# Side-chain swaps in a nanobody against the response regulator MprA

Target, response regulator MprA from Rosistilla: MFDDIDRDIDPKPNNVPTILIADDDRDLVAAMTRRITHLGFRVTIAHDALSALVLIKRDRPDMIVLDIHMPAGNGMCVLEMLRSEWAWSRIPVVVVSGAATAPMIQRVRDDNAHFVPKSTGMWPKLQHHITQTLAPPMPEPVTV

Starting binder, a 112-residue nanobody (VHH): EVQLVESGGGLVQAGGSLRLSCVASGIIPVNTIRAWYRQPPGNERDWVATIHASVTFSADSVKGRFTVSRDNAKNTLYLQMNSLEPEDTATYYCWDDEKNIWGQGTLVTVSS

Structure prediction before any mutation:
Amino acid sequence: MFDDIDRDIDPKPNNVPTILIADDDRDLVAAMTRRITHLGFRVTIAHDALSALVLIKRDRPDMIVLDIHMPAGNGMCVLEMLRSEWAWSRIPVVVVSGAATAPMIQRVRDDNAHFVPKSTGMWPKLQHHITQTLAPPMPEPVTV
Amino acid sequence: EVQLVESGGGLVQAGGSLRLSCVASGIIPVNTIRAWYRQPPGNERDWVATIHASVTFSADSVKGRFTVSRDNAKNTLYLQMNSLEPEDTATYYCWDDEKNIWGQGTLVTVSS
Repeated sequence: MFDDIDRDIDPKPNNVPTILIADDDRDLVAAMTRRITHLGFRVTIAHDALSALVLIKRDRPDMIVLDIHMPAGNGMCVLEMLRSEWAWSRIPVVVVSGAATAPMIQRVRDDNAHFVPKSTGMWPKLQHHITQTLAPPMPEPVTV
Repeated sequence: EVQLVESGGGLVQAGGSLRLSCVASGIIPVNTIRAWYRQPPGNERDWVATIHASVTFSADSVKGRFTVSRDNAKNTLYLQMNSLEPEDTATYYCWDDEKNIWGQGTLVTVSS
């Protein structure tokens, strides 16, 4: 019933930024997860647009990597909903796509998100946006 | 305790219309995400449409034919289904994110 929505959520340490990957390409998601985890960030995963929204609401990520072409919705609709909701309107978003047109890329930018093509060299561009947006993970401070 | 109850299903000819209702029997937070799913006979459950706040989106297979809406005063989620096709035959379920609950389902049968 809700297995696909809930089973990929890991407990989040308080001081480690979390990146949500919303993409239906399971091999690409696995590769991105390994690379992002090696940078020291936590990853949550959604394979469709509705699952992505549920995860964002339940555990607000520090950044979202968002595919436009997903089942159970459209990534542009997800971005629109994020920007229309006060609590989510400032979450950094990188949109990834293999088939974006120039007008689509401009819409992504007009909605205050970055665009990265799904092509050779995707990872260095994605890594650049991650490291420019998020501070490296740090140990949780001891409170007195 | 909150329960969801779907209604409005039935037998309809291809090209016809139905409106499904999902009534909640308790308080559901206004910021919830609500959705319709369907399960065709012998198949897995498929997502149909989602609503959060005033923004909606739907599966490509129903886009332009199905409309999700809600009436917060009546605690009711709606699915207006137009231009029905035999492939729309399924048990339709409503779902609420905040309470993580499903309704019991309502059967829609579209005859050719």

The site on MprA is largely helical. Its nonpolar surface includes A49, L50, L53, V54, C77 and M81, along with loop residues A72, G73 and W88. Its charged side chains include K57, R58 and E85. All structures and outcomes here are computed, so every statement about binding is a prediction and not a measurement.

In the starting binder, I33 of CDR1 rests against target L53, V54 and K57. CDR2 residues H52, V55 and F57 gather around target M81, while D97 and E98 of CDR3 form salt bridges with target K57. Binder Y37, T50 and W95 meet target L50, and W47 covers target A72 and G73.

Numbering is sequential along each chain and follows no antibody scheme. Each candidate is made from, and compared with, the best design so far, called the reference.

## N31V

The CDR1 swap N31V ranks lower than the starting design and is dropped. Binder N31 only grazes target K57, and the valine candidate cannot be placed reliably on the target. A polar residue may suit this position better, but the contacts do not explain the loss.

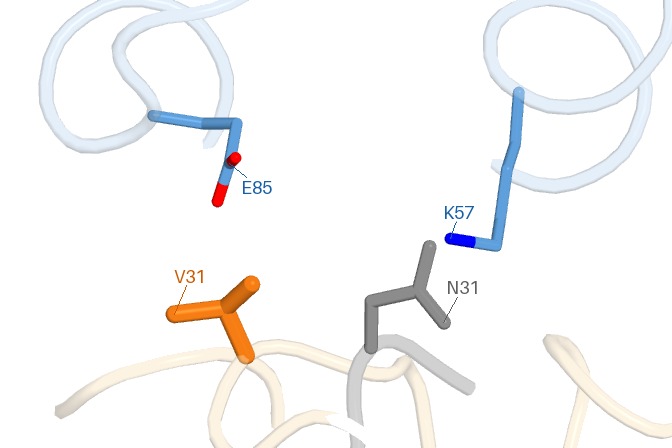
Binder swap N31V beside target K57 and E85, with the old side chain in gray, the new one in orange and target residues in blue. Throughout, dashed lines are the polar contacts of just the one model drawn; the text follows the consensus of the predictions, so the two can differ.

## H52F/F57M

The paired CDR2 swaps H52F/F57M are predicted to be strongly beneficial. Binder F52 meets the same target residues as the histidine: M81, E85 and W88. Binder M57 keeps the phenylalanine's contacts with target A49, G73, C77 and M81, but not L53. Elsewhere, binder V55 reaches target E80, while binder T50 and D97 lose their packing against L50 and V54, respectively.

A nonpolar ring plausibly suits target M81 and W88 better than a polar imidazole, and flexible methionine may adapt well to the surface near C77. Neither swap is made alone, so the gain belongs to the pair. This candidate becomes the reference.

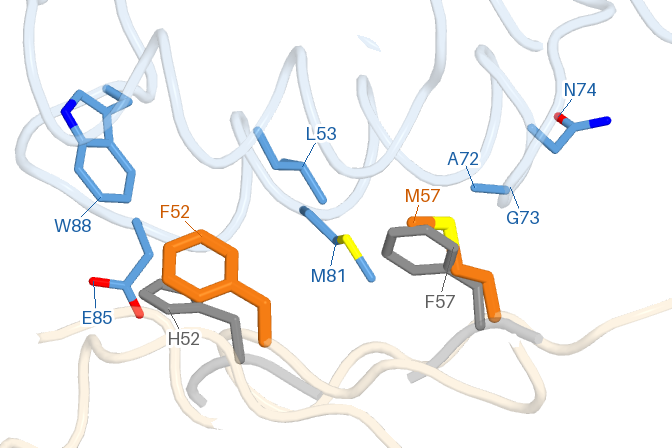
Binder swaps H52F/F57M with target L53, A72, G73, N74, M81, E85 and W88.

## V55H

V55H, in CDR2, is predicted to be neutral and is not kept. The valine lies against target E80 and M81, whereas the histidine lies against M81 and S84 and hydrogen-bonds to the serine. CDR3 also gains packing with target V54 and K57. The new contacts appear only to offset what is given up.

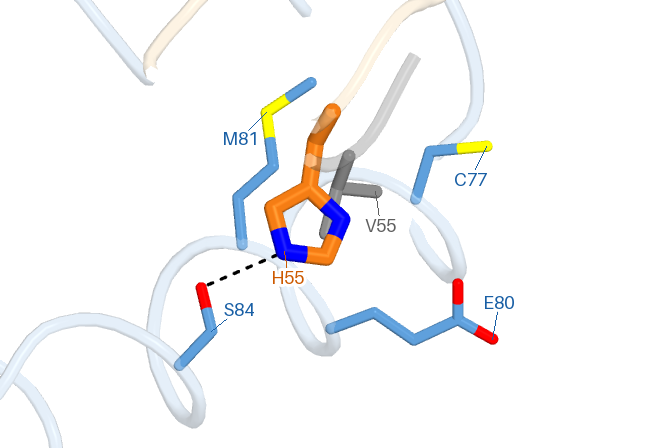
Binder swap V55H with target C77, E80, M81 and S84.

## D97S

In CDR3, D97S is computed to be unfavorable. Binder D97 forms a salt bridge with target K57 and a backbone hydrogen bond with R58, while serine retains only a faint contact with K57. Losing the negative charge opposite this basic patch is the likely cost, and D97 stays.

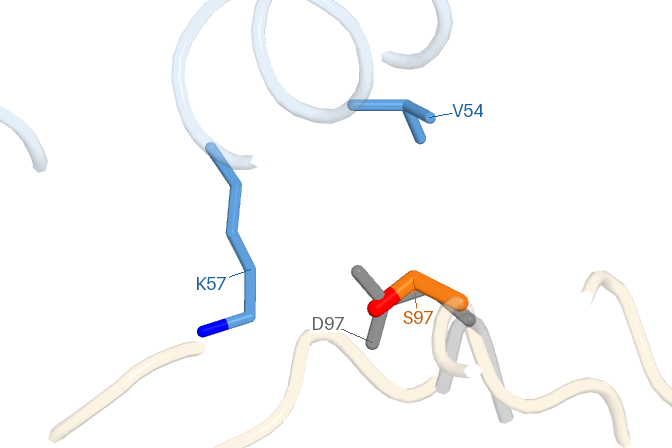
Binder swap D97S with target V54 and K57.

## F52N

The F52N candidate ranks far lower than the reference. Binder F52 spans target M81, E85 and W88, but the smaller, polar asparagine reaches only M81. A new contact between binder W95 and target V54 does not compensate. The result suggests that a broad nonpolar face matters at this CDR2 position, and F52 is retained.

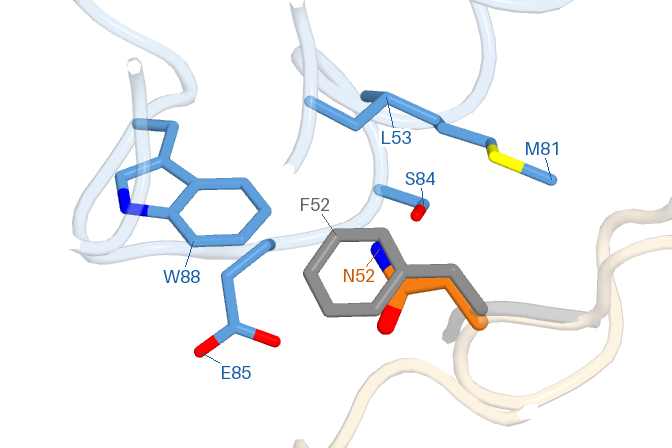
Binder swap F52N with target L53, M81, S84, E85 and W88.

## I33M

I33M, in CDR1, is predicted to be strongly deleterious and is discarded. The isoleucine sits against the target helix at L53, V54 and K57. With methionine, no dependable model of the complex emerges, so its contacts are unknown. Both residues are hydrophobic, which suggests that isoleucine's compact, branched shape is important.

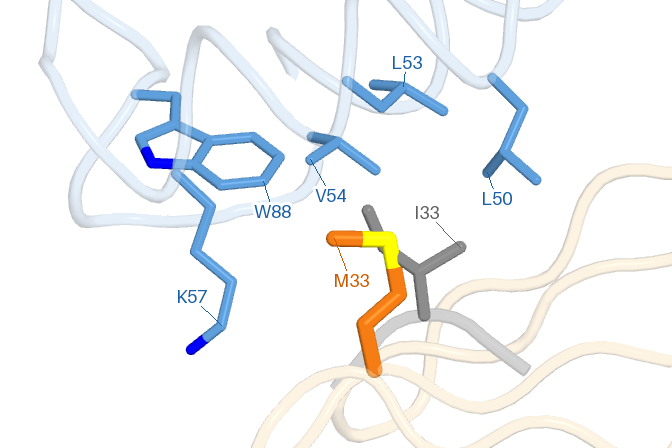
Binder swap I33M with target L50, L53, V54, K57 and W88.

## T32I/F52Y

Together, T32I in CDR1 and F52Y in CDR2 rank lower, leaving the reference unchanged. Binder residue 32 only brushes target K57 in either form. Binder Y52 keeps the ring's contacts with target M81, E85 and W88 and adds a hydrogen bond to E85. Binder N31 also gains a backbone hydrogen bond with target K57, and W95 reaches target V54.

These added contacts do not explain the decline. Partly burying the tyrosine hydroxyl could carry a cost, but the effects of the two swaps cannot be separated.

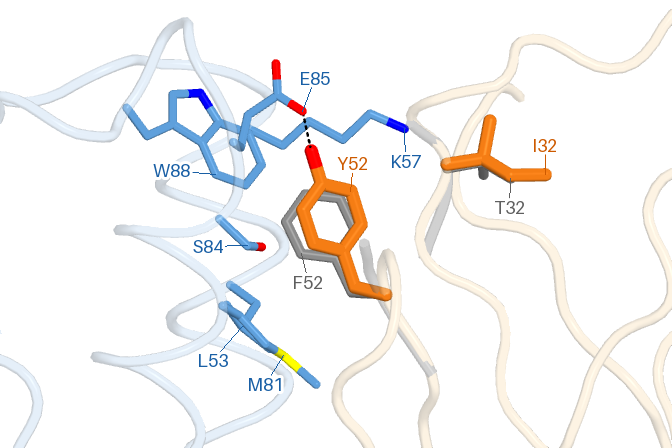
Binder swaps T32I/F52Y with target L53, K57, M81, S84, E85 and W88.

## T32S

T32S leaves the ranking essentially unchanged and is not adopted. Serine, like threonine, makes only marginal contact with target K57, and neighboring binder N31 gains a backbone hydrogen bond with that lysine. The threonine methyl group seems to contribute little.

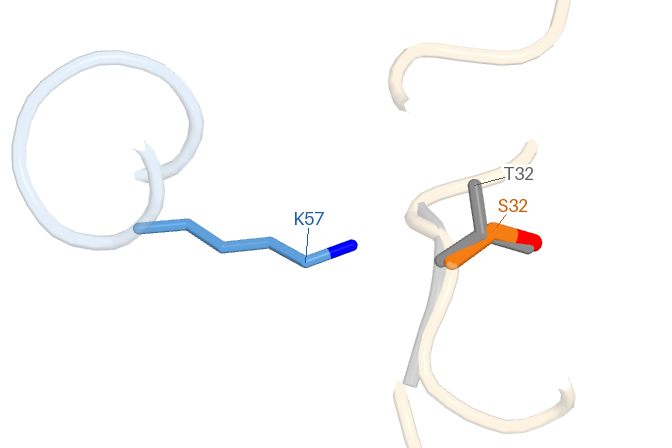
Binder swap T32S with target K57.

## I33W

The I33W swap is computed to be highly unfavorable, so I33 remains. Whereas isoleucine fits against target L53, V54 and K57, the tryptophan candidate has no trustworthy docked arrangement. The indole is probably too bulky for this spot. Together with I33M, this points to a narrow shape requirement.

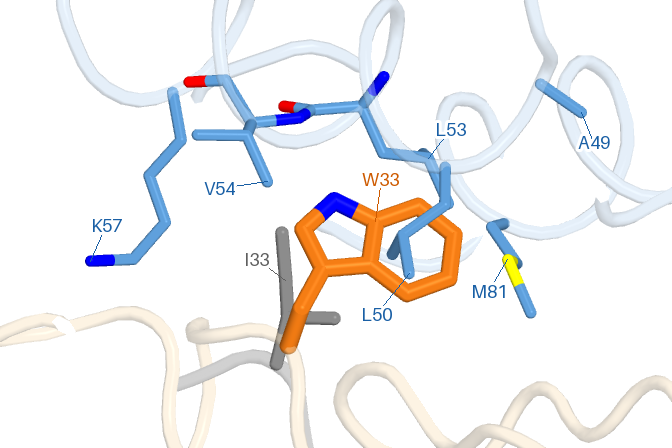
Binder swap I33W, laid onto the earlier design's pose, with target A49, L50, L53, V54, K57 and M81.

## D97E

The D97E candidate ranks about level with the reference, which keeps its aspartate. Glutamate preserves the salt bridge with target K57 and lies along V54 and K57, but lacks the backbone hydrogen bond with R58. Binder N31 gains a backbone hydrogen bond with target K57. Set beside D97S, this suggests that charge matters more here than side-chain length.

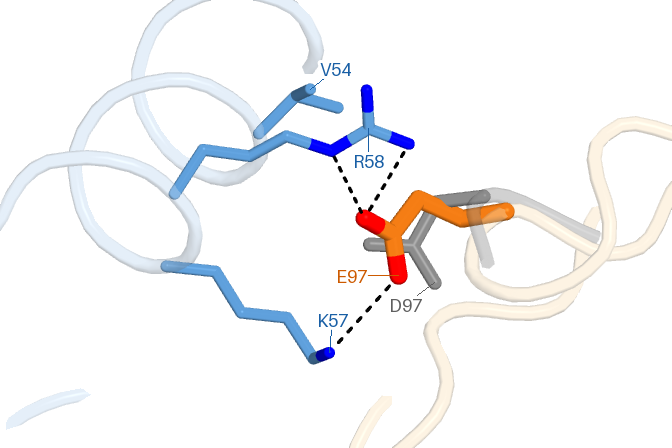
Binder swap D97E with target V54, K57 and R58.

## V55K

V55K is predicted to be beneficial and enters the reference. Binder residue 55 shifts from target E80 and M81 to M81 and S84. Nearby, binder A53 gains a backbone hydrogen bond with target S84, and F52 extends to target L53 and K57.

The lysine forms no salt bridge in this model, despite the acidic residues nearby. Histidine reaches the same target residues without benefit, so the gain may come from how CDR2 settles around a long, flexible side chain, or from longer-range charge attraction.

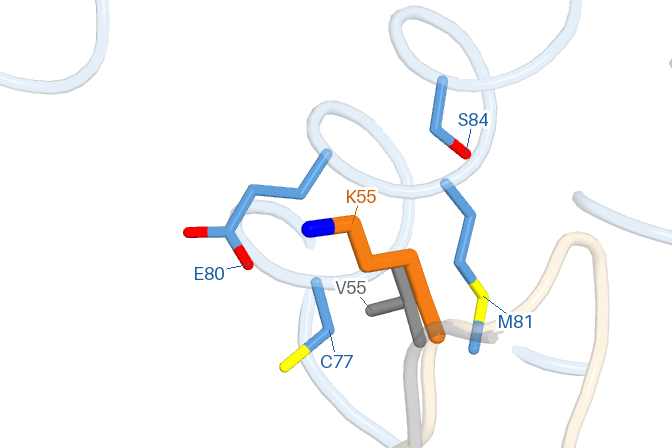
Binder swap V55K with target C77, E80, M81 and S84.

## N31D/A53K

The combination of N31D in CDR1 and A53K in CDR2 is computed to be neutral and is not carried forward. Binder N31 lightly contacts target K57, E85 and W88, whereas D31 skims only K57. Binder K53 stays against target E85 and forms a salt bridge with it, but loses alanine's backbone hydrogen bond with S84.

Binder K55 also gains a salt bridge with target E80. However, binder F52 loses target L53 and M81, and W95 loses target F2. The new charge pairs may be cancelled by this loss of nonpolar packing.

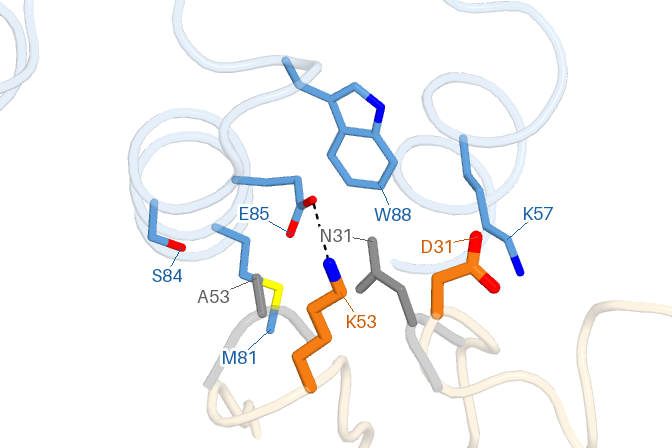
Binder swaps N31D/A53K with target K57, M81, S84, E85 and W88.

## T32P

With T32P, the candidate ranks higher and becomes the reference. Proline has as little contact with target K57 as threonine does, and the changes occur elsewhere. Binder N31 gains a hydrogen bond to target E85, and D97 gains packing against target K57, while F52 loses its contact with that lysine. Proline restricts the backbone, so it may hold CDR1 in a shape that suits the site.

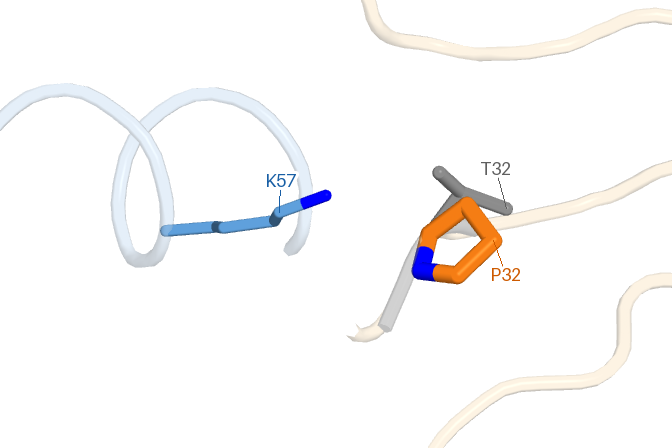
Binder swap T32P with target K57.

## K55G

K55G is predicted to be deleterious, and the lysine is kept. In the reference, binder K55 leans on target M81, which glycine hardly reaches. The loss probably reflects the missing aliphatic chain, although glycine may also loosen CDR2.

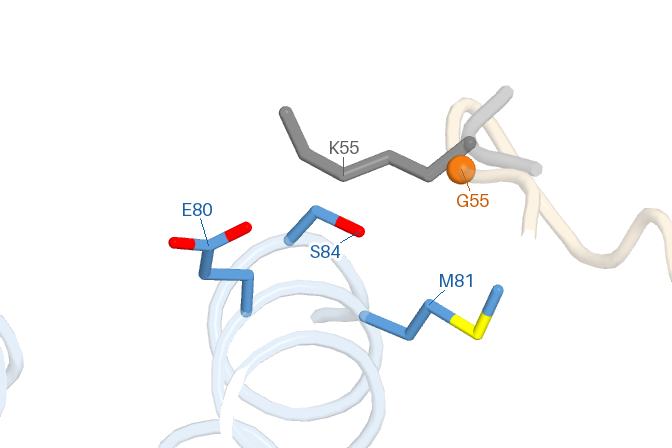
Binder swap K55G with target E80, M81 and S84.

## F52Y/M57L

The CDR2 pair F52Y/M57L ranks far lower and is rejected. Binder Y52 keeps target E85 and W88 but exchanges M81 for L53 and K57. Binder L57 keeps target C77 and M81 but exchanges A49 and G73 for N74.

Elsewhere, binder S58 gains a backbone hydrogen bond with target N74, and D60 meets target A72. The hydrogen bond from binder N31 to target E85 disappears, as do the contacts of binder W47 with G73 and binder A53 with E85. Branched leucine may fit less well than methionine and shift the interface, but tyrosine may share the responsibility.

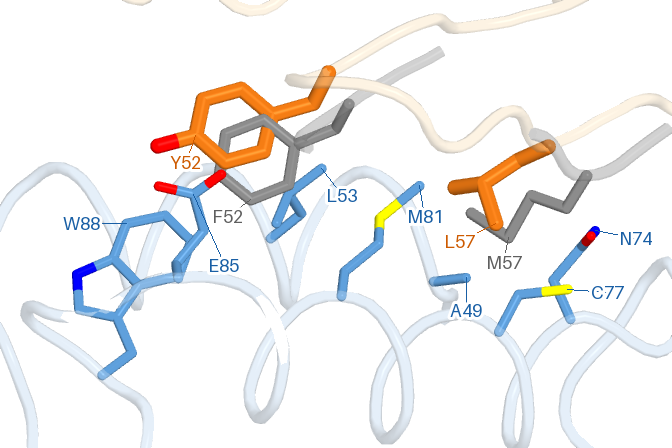
Binder swaps F52Y/M57L with target A49, L53, N74, C77, M81, E85 and W88.

## Final design: T32P/H52F/V55K/F57M

The best design overall carries T32P/H52F/V55K/F57M. It ranks far higher than the starting nanobody, and its interface is predicted with confidence.

Final sequence: EVQLVESGGGLVQAGGSLRLSCVASGIIPVNPIRAWYRQPPGNERDWVATIFASKTMSADSVKGRFTVSRDNAKNTLYLQMNSLEPEDTATYYCWDDEKNIWGQGTLVTVSS

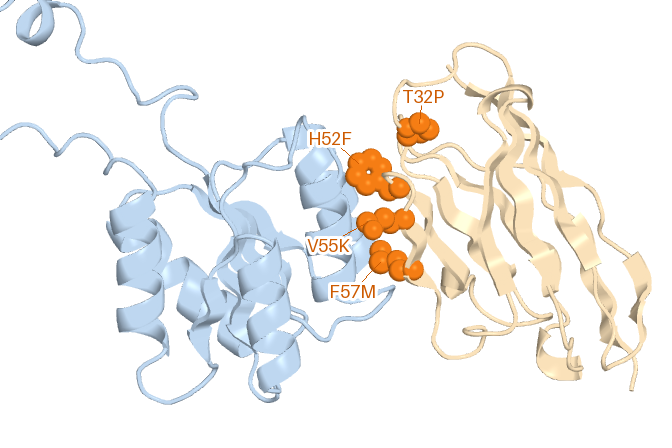
The whole final complex, with the target in pale blue, the binder in pale orange and side chains that differ from the start as orange spheres.

## What the predictions favor against MprA

The predictions favor a closely fitted nonpolar core. On the binder, this means branched I33 against target L53, V54 and K57, aromatic F52 across M81, E85 and W88, and flexible M57 against A49, G73, C77 and M81. Support for M57 comes only from paired swaps. Binder Y37 and W95 on target L50, and binder W47 on A72 and G73, complete the modeled core but are never varied.

Around this core, the favored binder has an acidic residue at position 97 facing target K57 and a lysine at 55 lying against target M81. Proline is preferred at 32, probably for loop shape, and position 31 appears best left polar.

The predictions argue against methionine or tryptophan at binder position 33, asparagine at 52, glycine at 55, serine at 97 and valine at 31. Tyrosine at 52 is also suspect, since both pairs containing it rank lower. Extra hydrogen bonds and salt bridges do not reliably improve predicted binding, and they seem a poor reason to give up nonpolar packing.